How does a small protein grip the side of a β-sheet? At this site on ApaG from Cytophagales, strands and neighboring loops mix oily side chains with hydroxyls, charges and exposed backbone. A binder has to cover the oily parts while compensating polar groups for the water they lose.

The target sequence is: MTEAYSNGFLITVDTTHLPEFELNPPYKHFFSYQITIKNLSNQPGQLVSRFWEIIDGVGSKETVKGLGVVGQQPVIESGNSFTYTSGCPLVSSIGKMSGHYVFLNLEDQSTFKVEIPAFELIPAYHLN

The starting design, a 63-residue minibinder, is: RPDELQRVFVVDLIDEDGRPRFGFLRRRINLRTGEIRERVYYADQSPGVPASRVTILTAHPVF

Folding the sequences together gives this model.
């Protein structure tokens, strides 16, 4: 479990390796990740977009940008949280994800970034 | 497979007991025939276990 705090928001990431999730080559591993976004600020914020950097162990790098998360642009009130799960297939046995969300402050219409902590994707059987 | 396109989606679903769950949908498309095969795996309980007799409510690409 990995956490980061920025601009009044706490991001928590928890990952799970799914070894029985069969993939066609070249992919060999699939990880689920659960993200909790907690608004510790005094003002409501709306998640607008996401940005990911994904490193697949041998140094290949991919970026992803999209609106919302899992088809939603949740409004997160002060003191509330939003939790979602998604996944990442890898070619290599080890990878890393990092990025940020763009939020809209609903009180003043400003936009701001909320950092996603960098987290590793490592199969449990490699940790033995 | 060079003749097969594979995509993964995160899904909300209803299991055979009528309970809301979520998981991952693996879609494979045979590029020679256009045939589509799909399999759902749970992610909230017994992660990676294949699901059967489920109703898909929503599907979104992973990451």

All structures and outcomes here are computed, and none has been confirmed by experiment. Each candidate alters the best design so far, and its changes carry forward only if it ranks higher.

We begin with Phe24→Ala. From the binder's second strand, the phenylalanine lies against the target's Leu18, Phe21, Phe30, Ser32, Ser86 and Gly87. Swapping in alanine is predicted to make a far weaker binder. No reliable bound arrangement emerges, probably because a methyl group cannot fill the space the ring leaves.

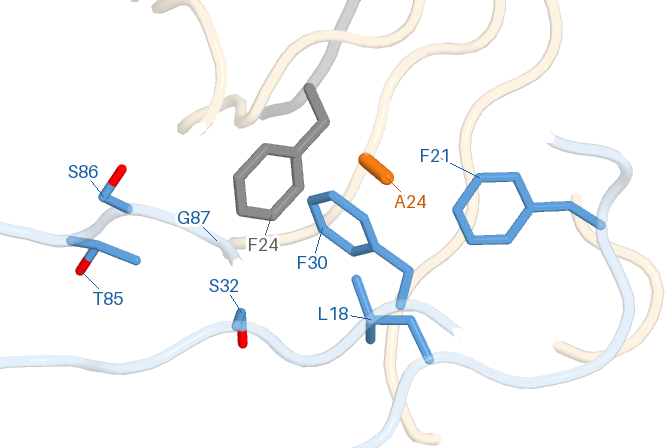
Phe24→Ala, with the old side chain in gray, the new one in orange, and target residues including Leu18, Phe21 and Phe30 in blue. Each close-up shows one of several predicted models, with close polar atoms joined by dashes; the text counts only contacts that most of the models share.

Tyr41→Phe removes the hydroxyl from a third-strand ring that rests on the target's Phe21. With this change, predicted affinity stays about where it was. The new ring still meets Phe21, suggesting that the hydroxyl adds little here. Elsewhere, binder Val62 reaches target Phe30, while binder Arg26 loses its salt bridge to target Glu22.

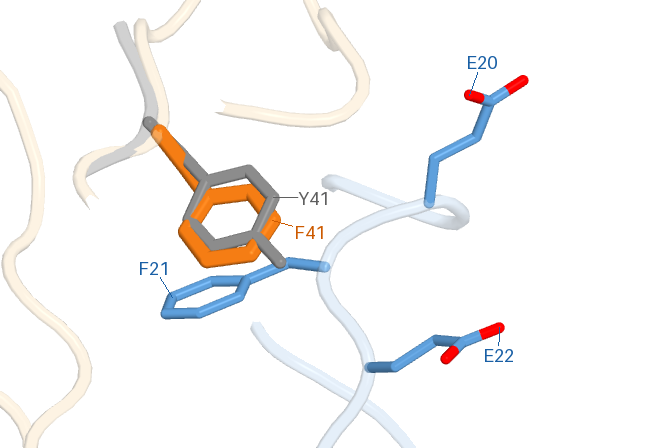
Tyr41→Phe beside the target's Glu20, Phe21 and Glu22.

Next comes Glu4→Gln + Gly48→Arg + Val62→Lys. Glu4 hydrogen-bonds to target Asn24, while in the binder's loops Gly48 grazes target Leu18 and Glu20, and Val62 sits against target Gly87. Think of the trio as neutral for predicted binding. The binder shifts position: Gln4 has no lasting partner, Arg48 only brushes Glu20, and Lys62 hydrogen-bonds to target Ser86 and the Gly87 backbone. The new contacts may simply offset the lost ones.

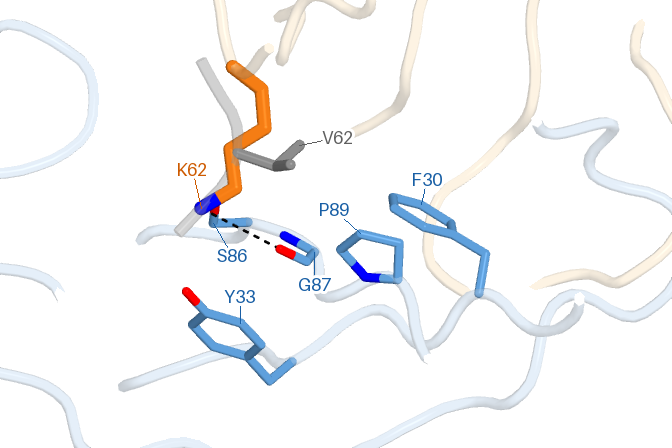
Val62→Lys with target residues including Ser86, Gly87 and Pro89.

Tyr41→Val replaces the ring lying on target Phe21 with a small, branched side chain. The swap is expected to leave an about equally good binder. Valine still reaches Phe21, so this contact does not seem to require an aromatic ring.

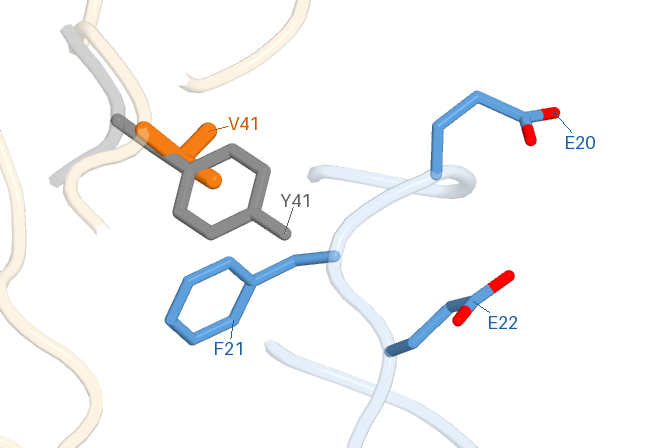
Tyr41→Val near the target's Glu20, Phe21 and Glu22.

Gln6→Asn shortens a first-strand side chain that lies along the target's Leu23 and Asn24 and hydrogen-bonds to the latter's backbone. In this case, affinity is predicted to decrease, and the binder cannot be placed with confidence. Both residues carry an amide, so the likely problem is reach: asparagine is one methylene shorter.

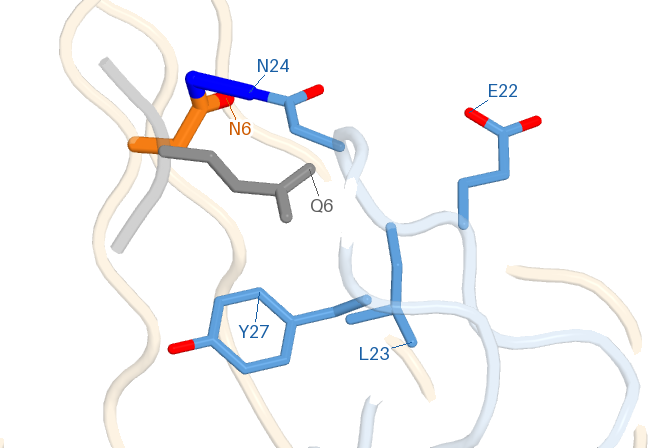
Gln6→Asn alongside the target's Glu22, Leu23, Asn24 and Tyr27.

Phe63→Leu alters the binder's C-terminal residue. It touches the target's Ile54, Val64, Cys88 and Pro89, and its backbone hydrogen-bonds to target Arg50, Ser86 and Gly87. Think of this as a large upgrade to predicted binding, and it carries forward. Leucine keeps those hydrogen bonds, adds one from its backbone to target Trp52, and trades Pro89 for target Met97. A smaller hydrophobic group probably seats better in this pocket, letting the chain's end meet its polar partners.

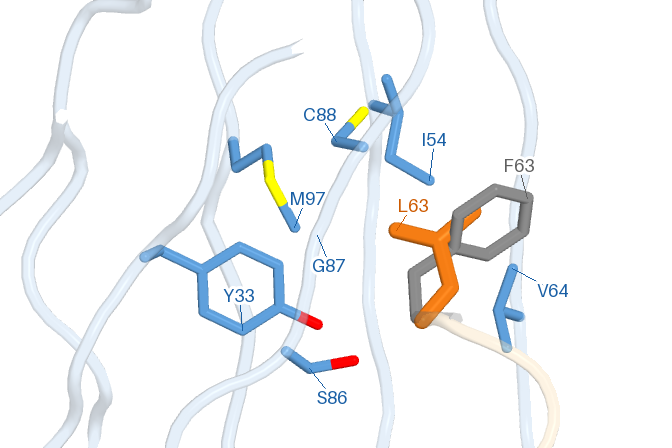
Phe63→Leu among target residues including Ile54, Val64, Cys88 and Met97.

Gln45→Gly strips away a loop side chain that leans on the target's Thr16 and Pro19. With glycine swapped in, the binder is predicted to hold about as well. Only a faint touch on target Leu18 remains, so the glutamine's contacts appear dispensable.

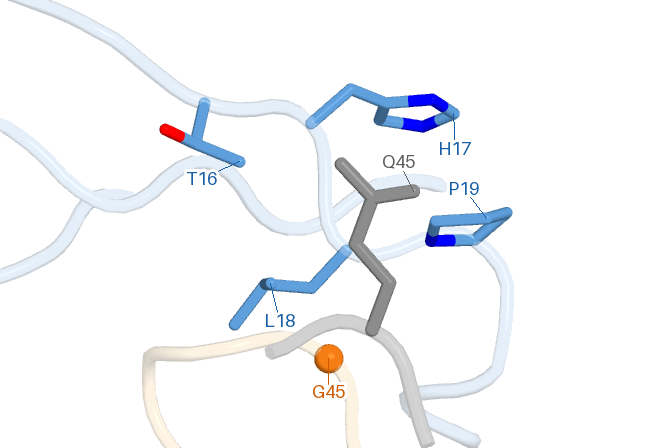
Gln45→Gly next to the target's Thr16, His17, Leu18 and Pro19.

Phe24→Gln + Pro47→Tyr + His60→Ile spans the interface. Phe24 covers the patch around target Phe21 and Phe30, loop residue Pro47 meets target Glu20, and fourth-strand His60 touches target Val70 and Gly71, hydrogen-bonding to the Val70 backbone. With all three changed, predicted affinity falls steeply, and there is no trustworthy complex to inspect. Losing the Phe24 ring is a plausible cause, given the alanine result, but the other changes may contribute.

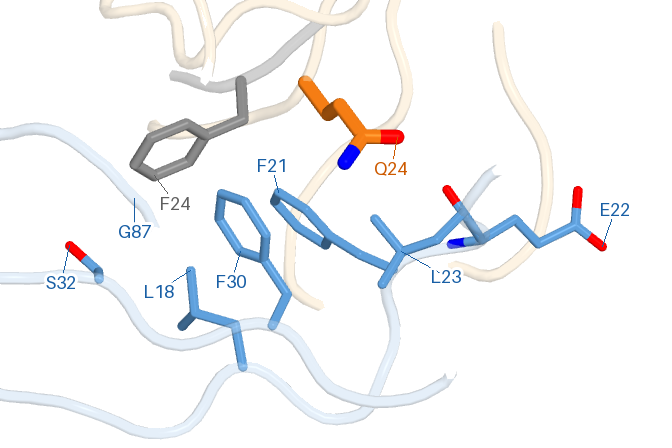
Phe24→Gln facing target residues including Leu18, Phe21, Phe30 and Ser32.

Arg28→Ser shortens a second-strand residue that hydrogen-bonds to target Asn24. Consider it neutral for modelled binding. Serine hardly reaches Asn24, but the binder's Arg26 picks up a hydrogen bond there and may cover the loss.

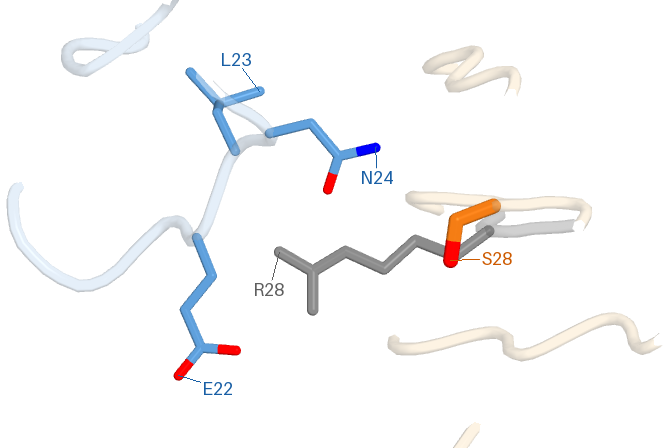
Arg28→Ser by the target's Glu22, Leu23 and Asn24.

Val8→Leu lengthens a first-strand side chain in contact with the target's Phe21 and Phe30. Swapping in leucine is predicted to give a stronger binder, and the change is kept. Leucine holds both rings and also reaches target Leu23 and Pro89. The extra carbon probably fills this hydrophobic patch more completely, shielding more of it from water.

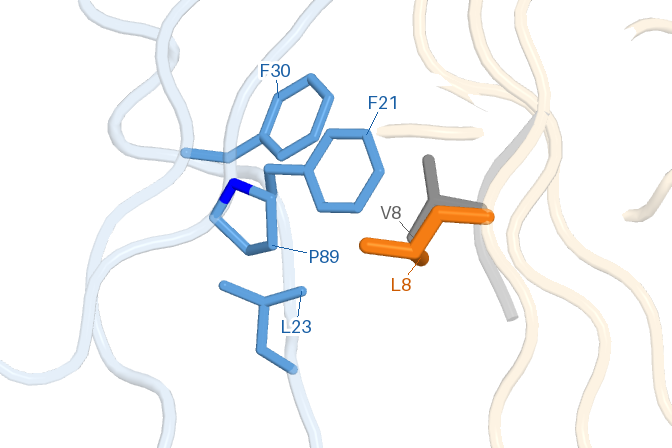
Val8→Leu with the target's Phe21, Leu23, Phe30 and Pro89.

Gly48→Pro stiffens a loop position that has no consistent contact with the target. Here, affinity is expected to stay put. Proline only skims target Glu20, which may be too little contact to matter.

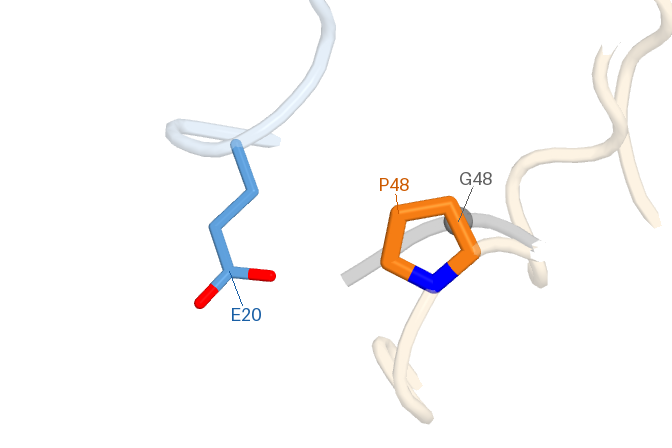
Gly48→Pro near the target's Glu20.

Phe22→Gln + Ala43→Leu + Gly48→Pro combines that change with two others. The binder's second-strand Phe22 rests on target Thr85, its loop residue Ala43 grazes target Leu18, and Gly48 again lacks a partner. Think of the set as an upgrade to predicted binding, and all three changes carry forward. Leu43 now lies against Thr85, Gln22 hardly touches it, and Pro48 brushes target Glu20. Since proline alone is neutral, the handover at Thr85 is a plausible explanation, but neither of its changes is tested separately.

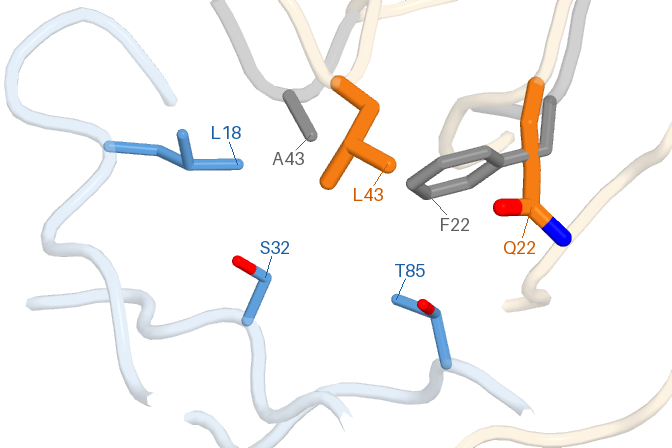
Ala43→Leu + Phe22→Gln with the target's Leu18, Ser32 and Thr85.

Val62→Tyr puts a large ring at the position lying against target Gly87. This swap is predicted to leave a much weaker binder. Tyrosine settles on target Pro89, which binder Leu8 no longer reaches, and binder Leu63 loses both its backbone hydrogen bond to Gly87 and its contact with target Met97. The rigid ring seems to crowd its neighbors in a way that the flexible lysine tried earlier may avoid.

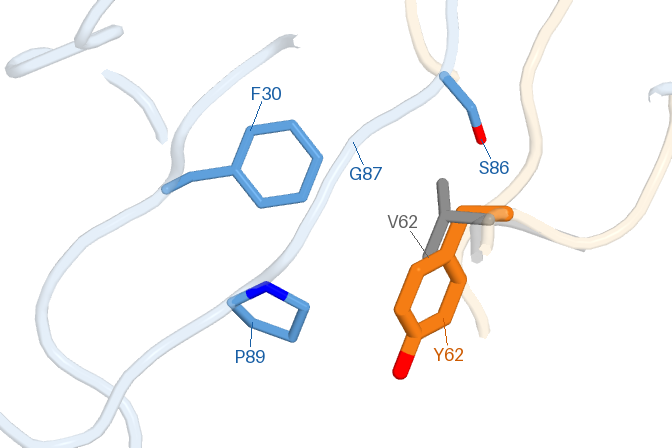
Val62→Tyr beside the target's Phe30, Ser86, Gly87 and Pro89.

Arg26→Gly removes a second-strand side chain that runs along the target's Phe21, Glu22 and Leu23. It forms a salt bridge with Glu22 and hydrogen bonds to that residue's backbone and to target Asn24. Without it, predicted affinity hardly moves. Glycine makes no lasting contact, but the binder's Gln6 and Arg28 now bond to the Glu22 backbone. These polar neighbors appear able to stand in for one another.

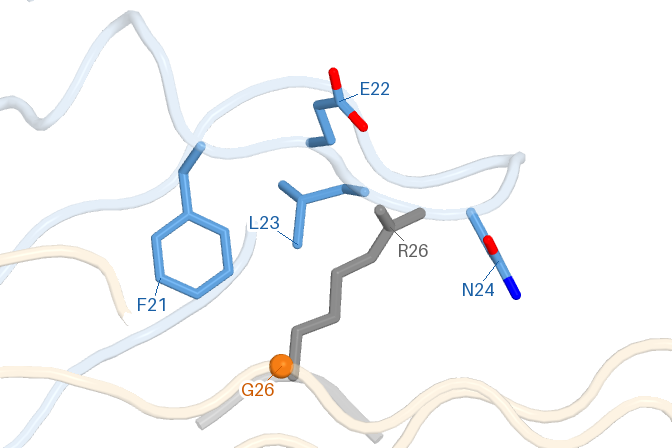
Arg26→Gly along the target's Phe21, Glu22, Leu23 and Asn24.

Leu8→Met + Phe24→Tyr + Leu63→Ile exchanges three residues for close relatives. Leu8 and Phe24 share the target's Phe21 and Phe30, while Leu63 occupies the pocket lined by target Ile54, Val64, Cys88 and Met97. Count this as a large downgrade to predicted binding. Met8 misses target Leu23, and Ile63 loses Met97 and the hydrogen bond to target Trp52. Tyr24 gives up target Gly87 but gains hydrogen bonds to target Ser32 and the Ser86 backbone. Poorer fit may outweigh those bonds, though no single change can be blamed.

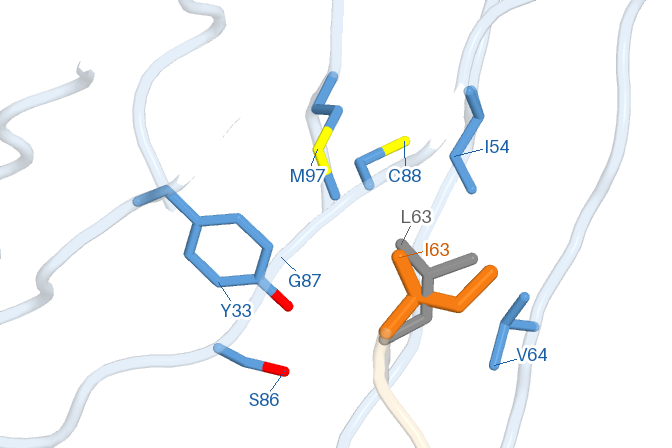
Leu63→Ile among target residues including Ile54, Val64, Cys88 and Met97.

Another candidate is Arg28→Val + Tyr41→Leu + His60→Glu. In the best design so far, Arg28 only grazes target Asn24. Tyr41 contacts target Glu20 and Phe21 and hydrogen-bonds to the Glu22 backbone, while His60 touches target Val70 and bonds to its backbone. With these changes, affinity is expected to decrease. Val28 still grazes Asn24, Leu41 meets target Leu18, Glu20 and Phe21, and Glu60 meets target Val70 and Gly71. Both hydrogen bonds to the target's backbone are gone, which may explain the decline.

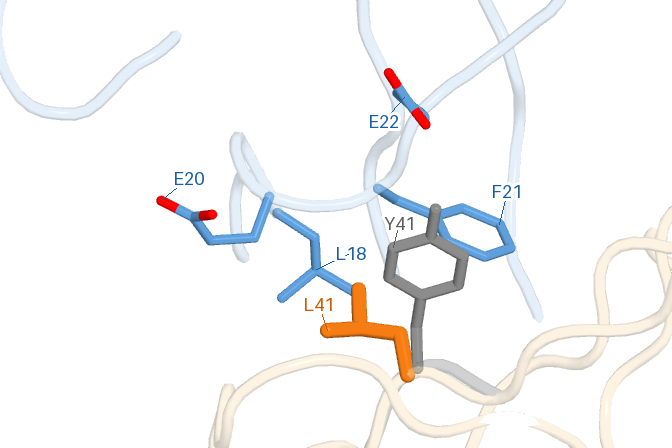
Tyr41→Leu with the target's Leu18, Glu20, Phe21 and Glu22.

Pro61→Ala loosens a fourth-strand position in faint contact with target Ser86. Swapping in alanine is predicted to leave an about equally good binder. Its contact is just as faint, suggesting that the proline ring contributes little.

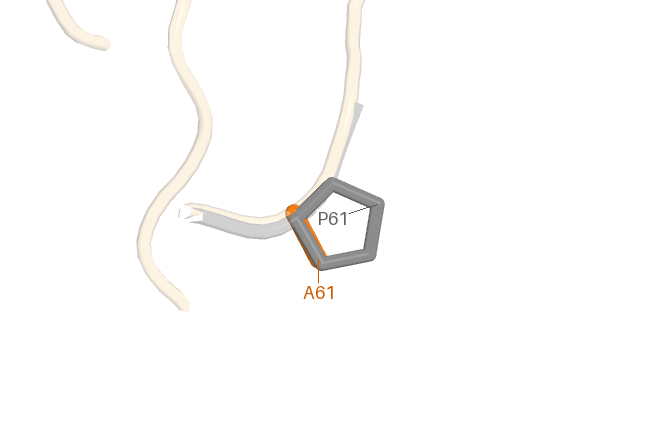
Pro61→Ala, with no target residue close enough to be drawn.

The best design overall carries Val8→Leu + Phe22→Gln + Ala43→Leu + Gly48→Pro + Phe63→Leu. It ranks far above the start in predicted binding, and its interface is modelled with confidence.

Its sequence is: RPDELQRLFVVDLIDEDGRPRQGFLRRRINLRTGEIRERVYYLDQSPPVPASRVTILTAHPVL

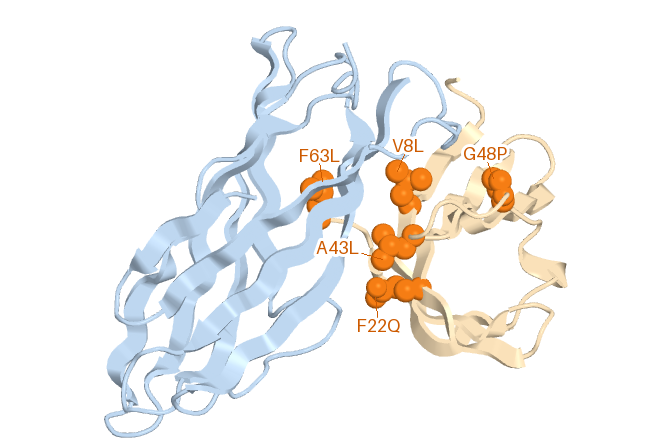
The whole final complex, with the target in pale blue, the binder in pale orange, and side chains that differ from the start as orange spheres.

What does this target want from a binder? The predictions favor well-fitted hydrophobic side chains at three binder positions: phenylalanine at 24 and leucine at 8 over the target's Phe21 and Phe30, and leucine at 63 in the pocket by target Ile54 and Met97, with its backbone free to hydrogen-bond. They also favor glutamine's reach at binder position 6, a compact valine at 62, and Gln22, Leu43 and Pro48 taken together. Keeping the hydrogen bonds from binder Tyr41 and His60 looks prudent, although the evidence comes from combined changes. Binder positions 26, 28, 45 and 61 each tolerate a smaller residue when changed alone.

The predictions argue against removing the ring at binder position 24, shortening the amide at 6, or placing a bulky aromatic at 62 or 63. They also disfavor trading all three hydrophobic anchors for near relatives at once, even when the trade brings new hydrogen bonds.